The binder covers a mixed surface on a response regulator receiver domain protein from Prevotellaceae, where tyrosines, a phenylalanine and two adjacent prolines lie among charged and polar residues of helices and loops. The binder is a 124-residue nanobody, numbered sequentially along its chain rather than by an antibody scheme. All structures and binding outcomes here are computational estimates, and none has been measured.

Target sequence: MKRNGGKLLFYTNTVDFRLVQIRDICVFLYDHEARVWTVIAAGCDRPLRLKRNVTKETLLKIDDSFVQVSQKHIININYLLEVRDNVCRFYPPFDKIDNVTVGRFFRRKLISRYNSL

Starting binder: QVQLQESGGGLEQAGDSLRLSCAASGLTYDILWDGWFRQAPGKEREFVAYINADGDSTYYTNSVKGRFTISRDNAKNTVYLQMNSLKPEDTAVYYCARLDPPRRGGLFQPTLYWGQGTQVTVSS

Predicted starting complex, target first:
């Protein structure tokens, strides 16, 4: 059995934090109203807000499985089931996520992670 | 090829407890998660519980939080669902599932495995 390491520390206030395994993360979403990234991960009852100084560049460097699919969405390709009508569909437990779209300029990079048949 | 086999289903009364087991066999390369789903008659299969490969992260649908506990014993390649304070609405066929990440050198798709299901019936 192969174990991938790495937990991320997410502050939930100025001093409290939560540890989340990188492999439990499905998607990062940019919240334009709050001007921060949020993360959806297994083991978290609701999305976690990140600090405002966290950039997409920081997120993309965390793990090779993280791929930007739009200006405001970074996905973990390990959970991607399909893209239908430019909407990402994910394996359970993330199968209710339906608001993650693939932007026109990001589609080629996403496709390049796969062998086409 | 991974094969999943559930066991432990049965008939219980409301308020009772029941423990389901999911034994995995076959060649295991890597694991993203194991989980439990259930399907009541006439309804779609619904998510119940998730556990990651190391067993240190779990997640539950709201209707079972505080009553159900998912766990794993990696030495036995077995995942469990401890179901306490059973309610009639927990009546369903329970399925275990496993998601494996894409294998190097293959088609770059995760693989989802399902067990055959075990019936749990809870009477008033």
């Amino acid at each position: 059995m192969k174990r991938n390491g790495g937990k991320l520390l997410f502050y939930t206030n100025t001093v409290d934090f939560r540890l989340v395994q990188i492999r439990d993360i499905c998607v990062f979403l940019y919240d334009h109203e709050a001007r921060v990234w949020t993360v959806i991960a297994a083991g978290c009852d609701r999305p976690l807000r990140l600090k405002r100084n966290v950039t997409k560049e920081t997120l993309l460097k965390i793990d090779d499985s993280f791929v930007q699919v739009s200006q405001k969405h970074i996905i973990n390709i390990n959970y991607l089931l399909e893209v239908r009508d430019n909407v990402c569909r994910f394996y359970p437990p993330f199968d209710k996520i339906d608001n993650v779209t693939v932007g026109r300029f990001f589609r080629r990079k996403l496709i390049s992670r796969y062998n086409s048949l | 090829q991974v094969q999943l086999q559930e066991s432990g289903g049965g008939l219980e009364q409301a308020g009772d407890s029941l423990r389901l087991s999911c034994a995995a066999s076959g060649l295991t390369y890597d694991i993203l998660w194991d989980g439990w789903f259930r399907q009541a008659p006439g309804k779609e299969r619904e998510f119940v519980a998730y556990i990651n490969a190391d067993g240190d992260s779990t997640y539950y649908t709201n209707s079972v939080k505080g009553r159900f506990t998912i766990s794993r014993d990696n030495a036995k390649n077995t995942v469990y669902l401890q179901m306490n304070s059973l309610k009639p609405e927990d009546t369903a066929v329970y399925y275990c599932a496993r998601l494996d990440p894409p294998r190097r050198g293959g088609l770059f798709q995760p693989t989802l495995y399902w067990g055959q299901g075990t019936q749990v019936t809870v009477s008033s």

Each step applies one or two substitutions to the best design so far, the incumbent, and is compared with it.

Step 1 makes Y50R in CDR2, and the predicted interface is worse than the incumbent's. The binder's Y50 hydrogen bonds to target D24 while lying against A42 and P93. Arginine could in principle pair with D24, but may be a poor replacement for a flat ring between nonpolar neighbours. The variant has no reliable pose in which to check this.

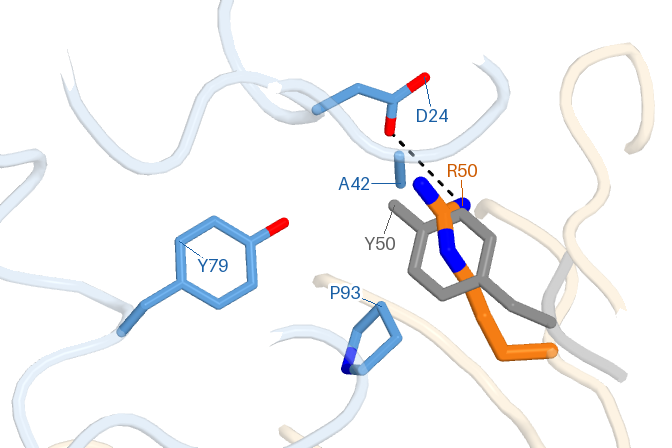
Y50R near target D24, A42, Y79 and P93, with the old side chain in gray, the new one in orange and target residues in blue. Only one of the repeated predictions is pictured each time, with dashes for its possible hydrogen bonds; a bond that most other predictions lack is treated as absent in the text.

Step 2 combines Y29F in CDR1 with L99S in CDR3, and the variant is predicted to lose much of its affinity. Binder Y29 only grazes target K2, whereas L99 rests against the rings of target Y79 and Y91. A small, polar serine would give up that hydrophobic contact, but the variant's placement is uncertain and the two effects cannot be separated.

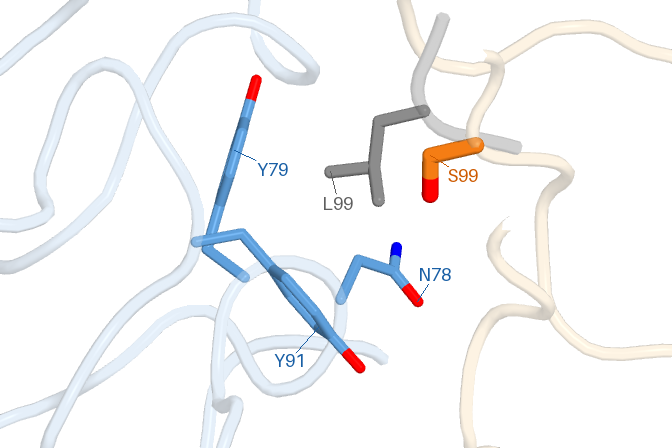
L99S near target N78, Y79 and Y91.

In step 3 the binder is given Q109W in CDR3 and is expected to bind worse. The glutamine brushes target Y114, and the tryptophan makes equally little contact with target L117. The large ring finds no real packing partner, although binder P110 gains contact with target N78. These contacts do not explain the loss.

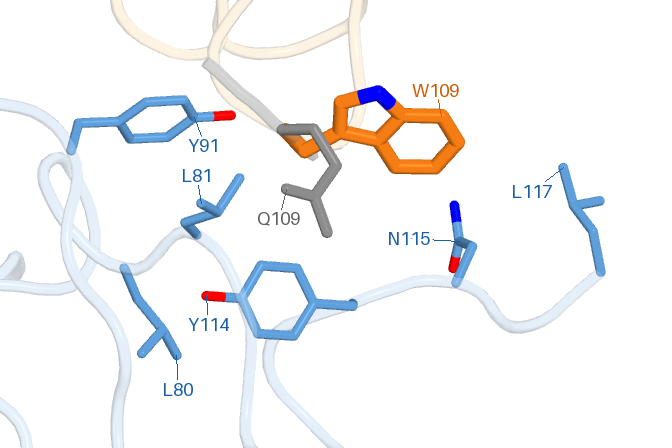
Q109W near target L80, L81, Y91, Y114, N115 and L117.

Step 4 puts S57V in CDR2 and L99M in CDR3, and the modelled binder plausibly binds about the same. Binder S57 hydrogen bonds to target D24 and the backbone of A42; valine instead leans on A42 and G43. Methionine keeps target Y91 but loses Y79. The pose shifts, adding packing at binder W33, A53 and D54 while breaking polar contacts that include the bond from binder Y50 to target D24. Gains and losses may cancel, and the incumbent stays.

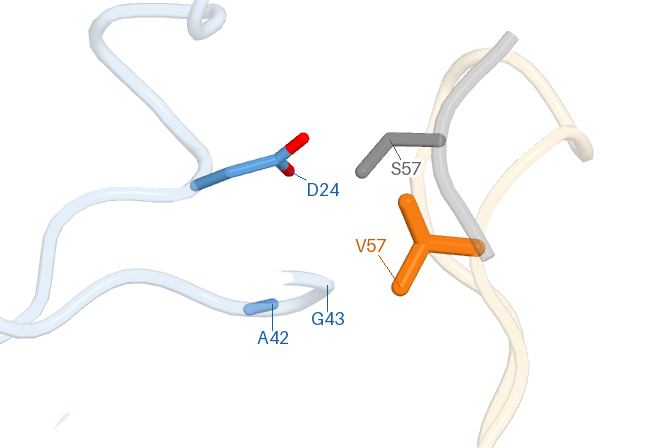
S57V near target D24, A42 and G43.

Step 5 pairs I31V in CDR1 with P110R in CDR3, giving a far weaker predicted hit. Binder I31 hardly reaches target R23, while P110 sits against target Y91. Exchanging a compact, rigid proline for a long cation could disturb both that contact and the loop's shape. This remains conjecture, with two substitutions and no dependable pose.

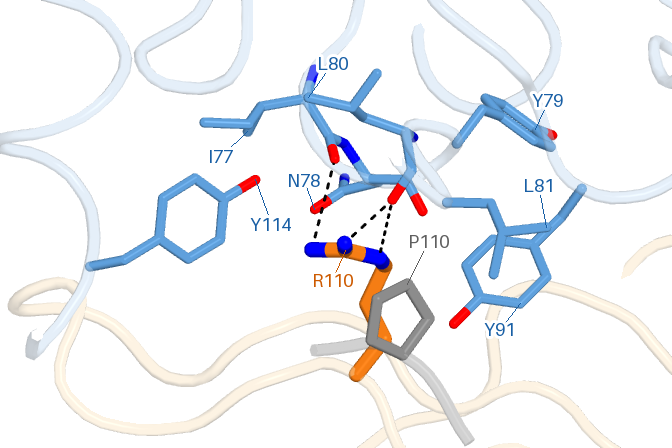
P110R near target I77, N78, Y79, L80, L81, Y91 and Y114.

Step 6 makes L32M in CDR1 and L107F in CDR3, and the computed interface is worse than the incumbent's. Methionine extends the leucine's contact with target N78 to R23 and Y79. At 107, a glancing contact with target L117 becomes packing against N115, and the backbone of binder I31 gains a hydrogen bond to target R23. The added contacts leave the decline unexplained, and neither substitution can be singled out.

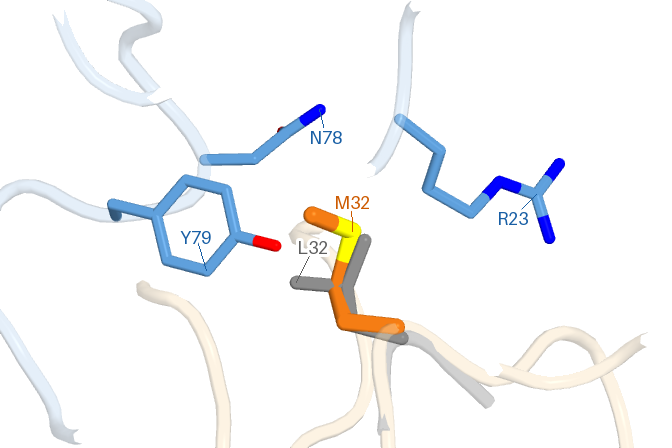
L32M near target R23, N78 and Y79.

Step 7 introduces Y59E in CDR2, and the variant is expected to lose affinity. The tyrosine lies over target G43, whereas glutamate contacts P93. Binder D54 and S57 gain polar contacts, but D56 loses its links to target K7 and Q21, and P110 leaves target Y91. A carboxylate probably covers this largely nonpolar spot less well than a ring, and target D45 nearby is also acidic.

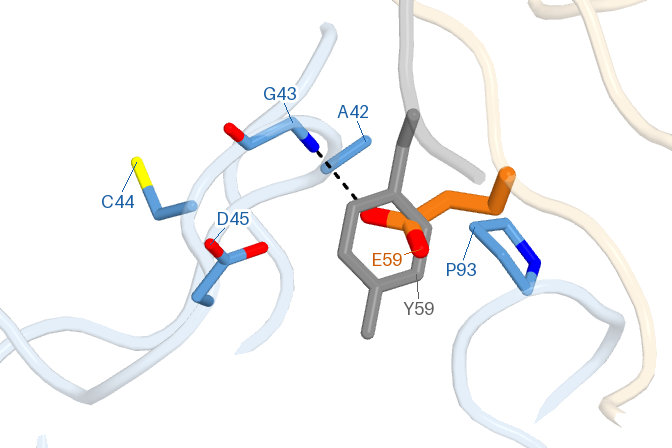
Y59E near target A42, G43, C44, D45 and P93.

In step 8 the binder is given Y59W and is predicted to bind better. Where tyrosine touches only target G43, tryptophan spreads across A42, G43, P93 and F94. The broader indole appears to bridge two target loops and bury more nonpolar surface, which also fits the poor result with glutamate. Y59W is carried forward in the new incumbent.

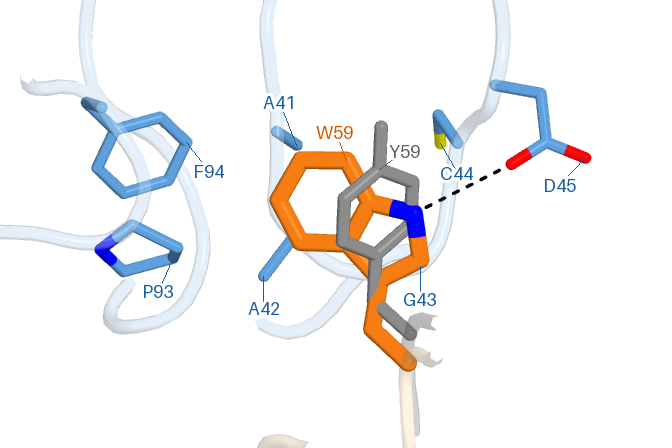
Y59W near target A41, A42, G43, C44, D45, P93 and F94.

Step 9 puts I31E in CDR1 and S57K in CDR2, and the modelled binder plausibly binds far worse. Binder I31 is at the fringe of target R23, and S57 hydrogen bonds to target D24. Both new charges look complementary to these neighbours, yet no convincing pose emerges. Lysine may be too long for the serine's site, although the glutamate could also be responsible.

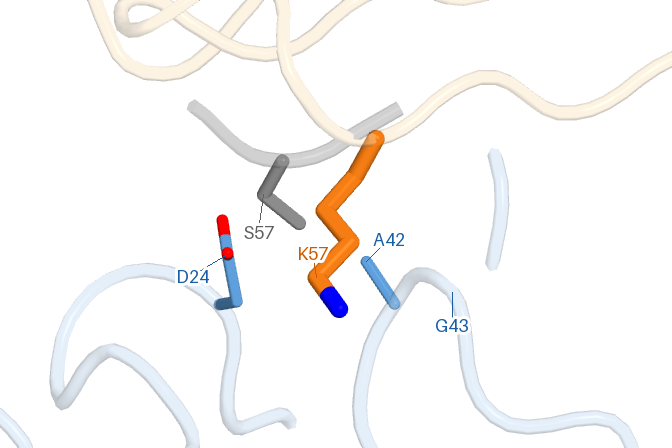
S57K near target D24, A42 and G43.

Step 10 makes P102T and P110G, both in CDR3, giving a weaker predicted hit. In the incumbent both prolines contact target N78, and P110 also meets target Y91 through packing and a backbone hydrogen bond. Neither replacement holds a steady contact. The pose moves, binder W33 loses target P92 and P93, and like charges approach each other: binder D56 with target D24, and binder R103 with target R113. The prolines may brace the loop, but their separate contributions are unknown.

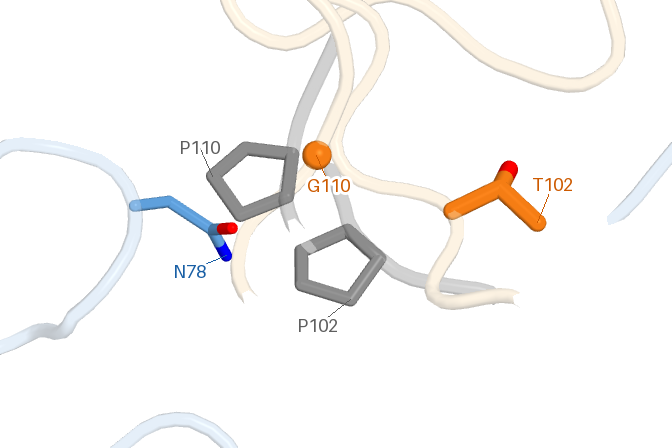
P110G and P102T near target N78, with the old binder laid onto the new pose.

Step 11 makes Y50S, and the predicted interface is far worse than the incumbent's. Serine keeps a hydroxyl but loses the hydrogen bond to target D24 and the packing against D24 and A42, retaining only a faint contact with P93. Binder L32 and W33 also lose target contacts. Together with Y50R, this suggests that the site needs the ring, both to fill space and to hold the hydroxyl within reach of D24.

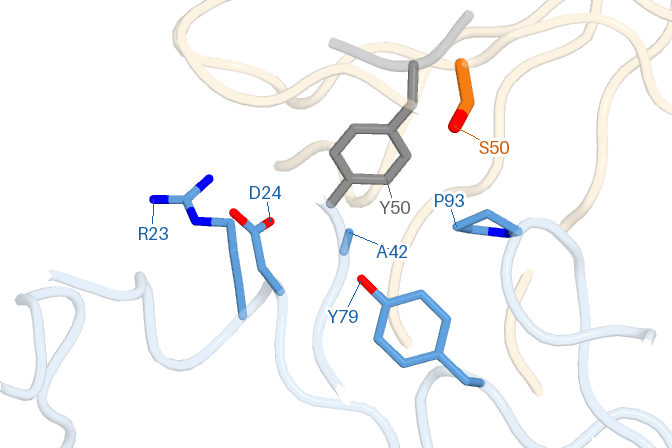
Y50S near target R23, D24, A42, Y79 and P93.

Step 12 introduces L99I, and the variant is predicted to suffer a large loss of affinity. Isoleucine keeps target Y91 but loses Y79. Binder W33, Q109 and L112 lose contact with target P93, Y114 and Y91, respectively, and binder D56 approaches the like-charged target D24. Methionine also loses Y79 in step 4, where the paired substitutions are neutral, so that contact alone is an unlikely explanation. Branching next to the backbone may instead unsettle the surrounding packing.

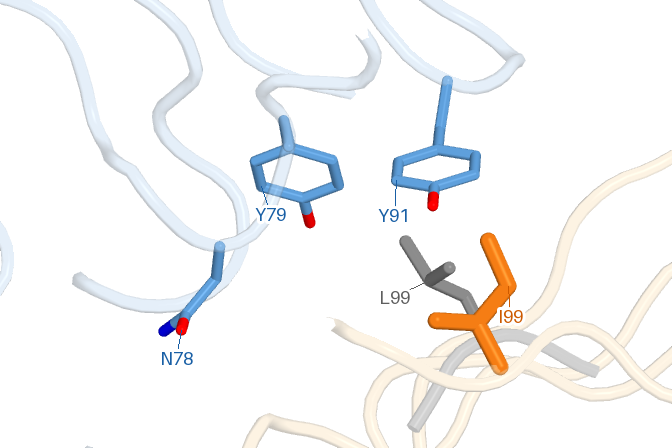
L99I near target N78, Y79 and Y91.

In step 13 the binder is given S57Y and is expected to bind far worse. The hydrogen bond to target D24 gives way to packing against A42 and G43, and the pose shifts. Binder D54 replaces D30 as the salt-bridge partner of target R23, and despite some new packing, binder W33 and F37 lose target P93 and P92, respectively. Valine makes the same local contacts in the neutral step 4 variant, so the ring's bulk is the likelier problem, consistent with the lysine result.

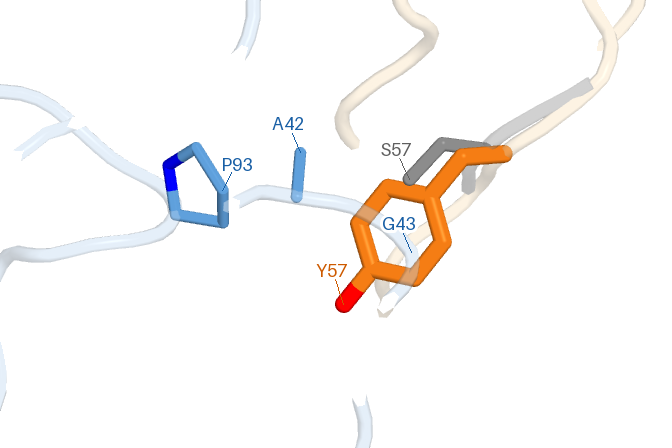
S57Y near target A42, G43 and P93, with the old binder laid onto the new pose.

Step 14 puts W33Y in CDR1 and F108V in CDR3, and the modelled binder plausibly binds better. Tyrosine preserves the tryptophan's packing against target Y79, P92 and P93 and its hydrogen bond to the P92 backbone. Neither residue at 108 has a steady target contact at this stage. Binder Y50 gains a hydrogen bond to target Y79, and L112 reaches target P92. The smaller side chains may let their neighbours settle closer, though neither can be credited alone. Both are carried forward.

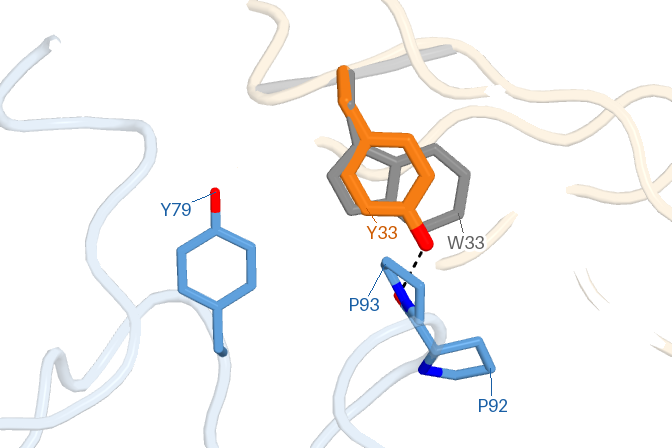
W33Y near target Y79, P92 and P93.

Step 15 makes I31Y in CDR1, giving a weaker predicted hit than the incumbent. A marginal contact with target R23 becomes a hydrogen bond through the binder's backbone, which does not use the new ring. Binder N52 gains a bond to target D24 and P101 gains contact with target N78, but L32 loses R23. This mixed exchange does not clearly account for the result.

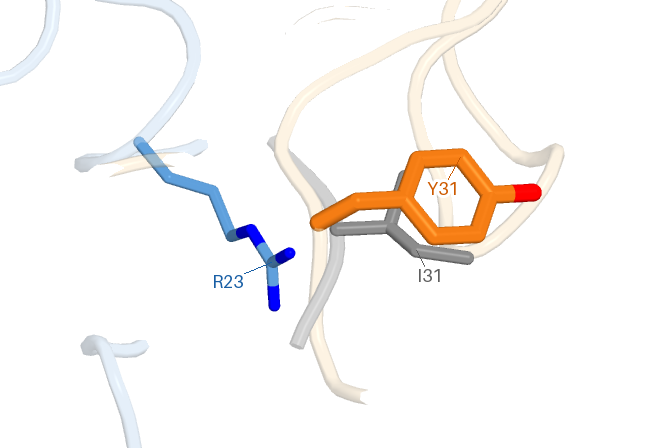
I31Y near target R23.

Step 16 makes P101V in CDR3, and the computed interface is better than the incumbent's. Proline only skims target R23 and N78, whereas valine packs against N78. Binder E44 gains a salt bridge to target K96, and binder R103 hydrogen bonds to target S65, though it also nears the like-charged R113. Releasing the proline's backbone constraint may let the loop seat better. P101V is carried forward.

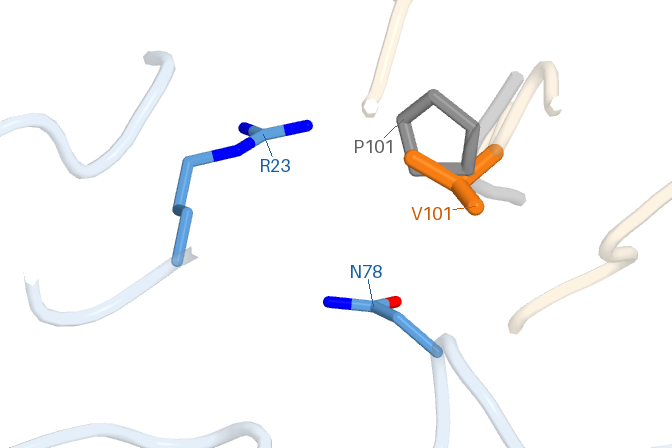
P101V near target R23 and N78.

Step 17 introduces L32N in CDR1, and the variant is predicted to lose affinity. Leucine lies against target R23, N78 and Y79; asparagine keeps only Y79, adding a hydrogen bond to it. Target R23 changes its salt-bridge partner from binder D30 to D54, and the E44 and R103 bonds gained in step 16 disappear. One new hydrogen bond apparently cannot replace the leucine's wider packing, and the incumbent stays.

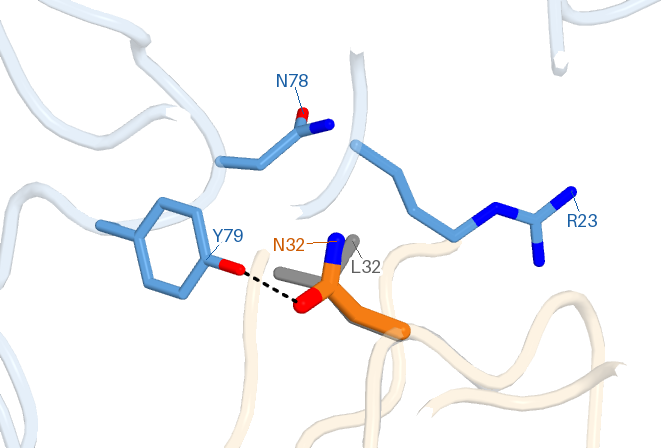
L32N near target R23, N78 and Y79.

The best design overall is that of step 16, carrying W33Y, Y59W, P101V and F108V. It is predicted to bind far better than the starting binder, and its interface is modelled with confidence.

Final binder: QVQLQESGGGLEQAGDSLRLSCAASGLTYDILYDGWFRQAPGKEREFVAYINADGDSTWYTNSVKGRFTISRDNAKNTVYLQMNSLKPEDTAVYYCARLDVPRRGGLVQPTLYWGQGTQVTVSS

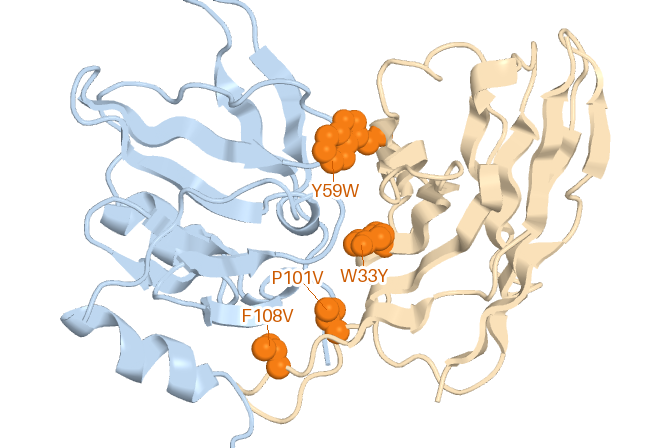
The whole final complex, with the target in pale blue, the binder in pale orange and the side chains that differ from the start as orange spheres.

The predictions favor a binder that covers target Y79, Y91, P92 and P93 with closely fitted aromatic and aliphatic side chains. Binder position 50 favors tyrosine, which packs while bonding to target D24 and Y79, and position 59 favors tryptophan, spanning target A42, G43, P93 and F94. Position 33 accommodates an aromatic hydrogen-bond donor beside target P92, leucine suits 32 and 99, and a small residue such as serine suits 57. In CDR3, the favored design places V101 against target N78, V108 against I77 and Y114, and P110 against N78, Y91 and Y114. Salt bridges, including binder D30 to target R23 and binder E44 to target K96, surround this core, although their individual value is untested.

The predictions disfavor losing the ring at binder position 50, bulk at 57, an acid at 59, isoleucine at 99, asparagine at 32 and large aromatics at the peripheral positions 31 and 109. Both variants that replace P110 also fare worse, though each carries a second substitution. On this surface, side-chain shape appears to matter more than simply adding contacts or complementary charges.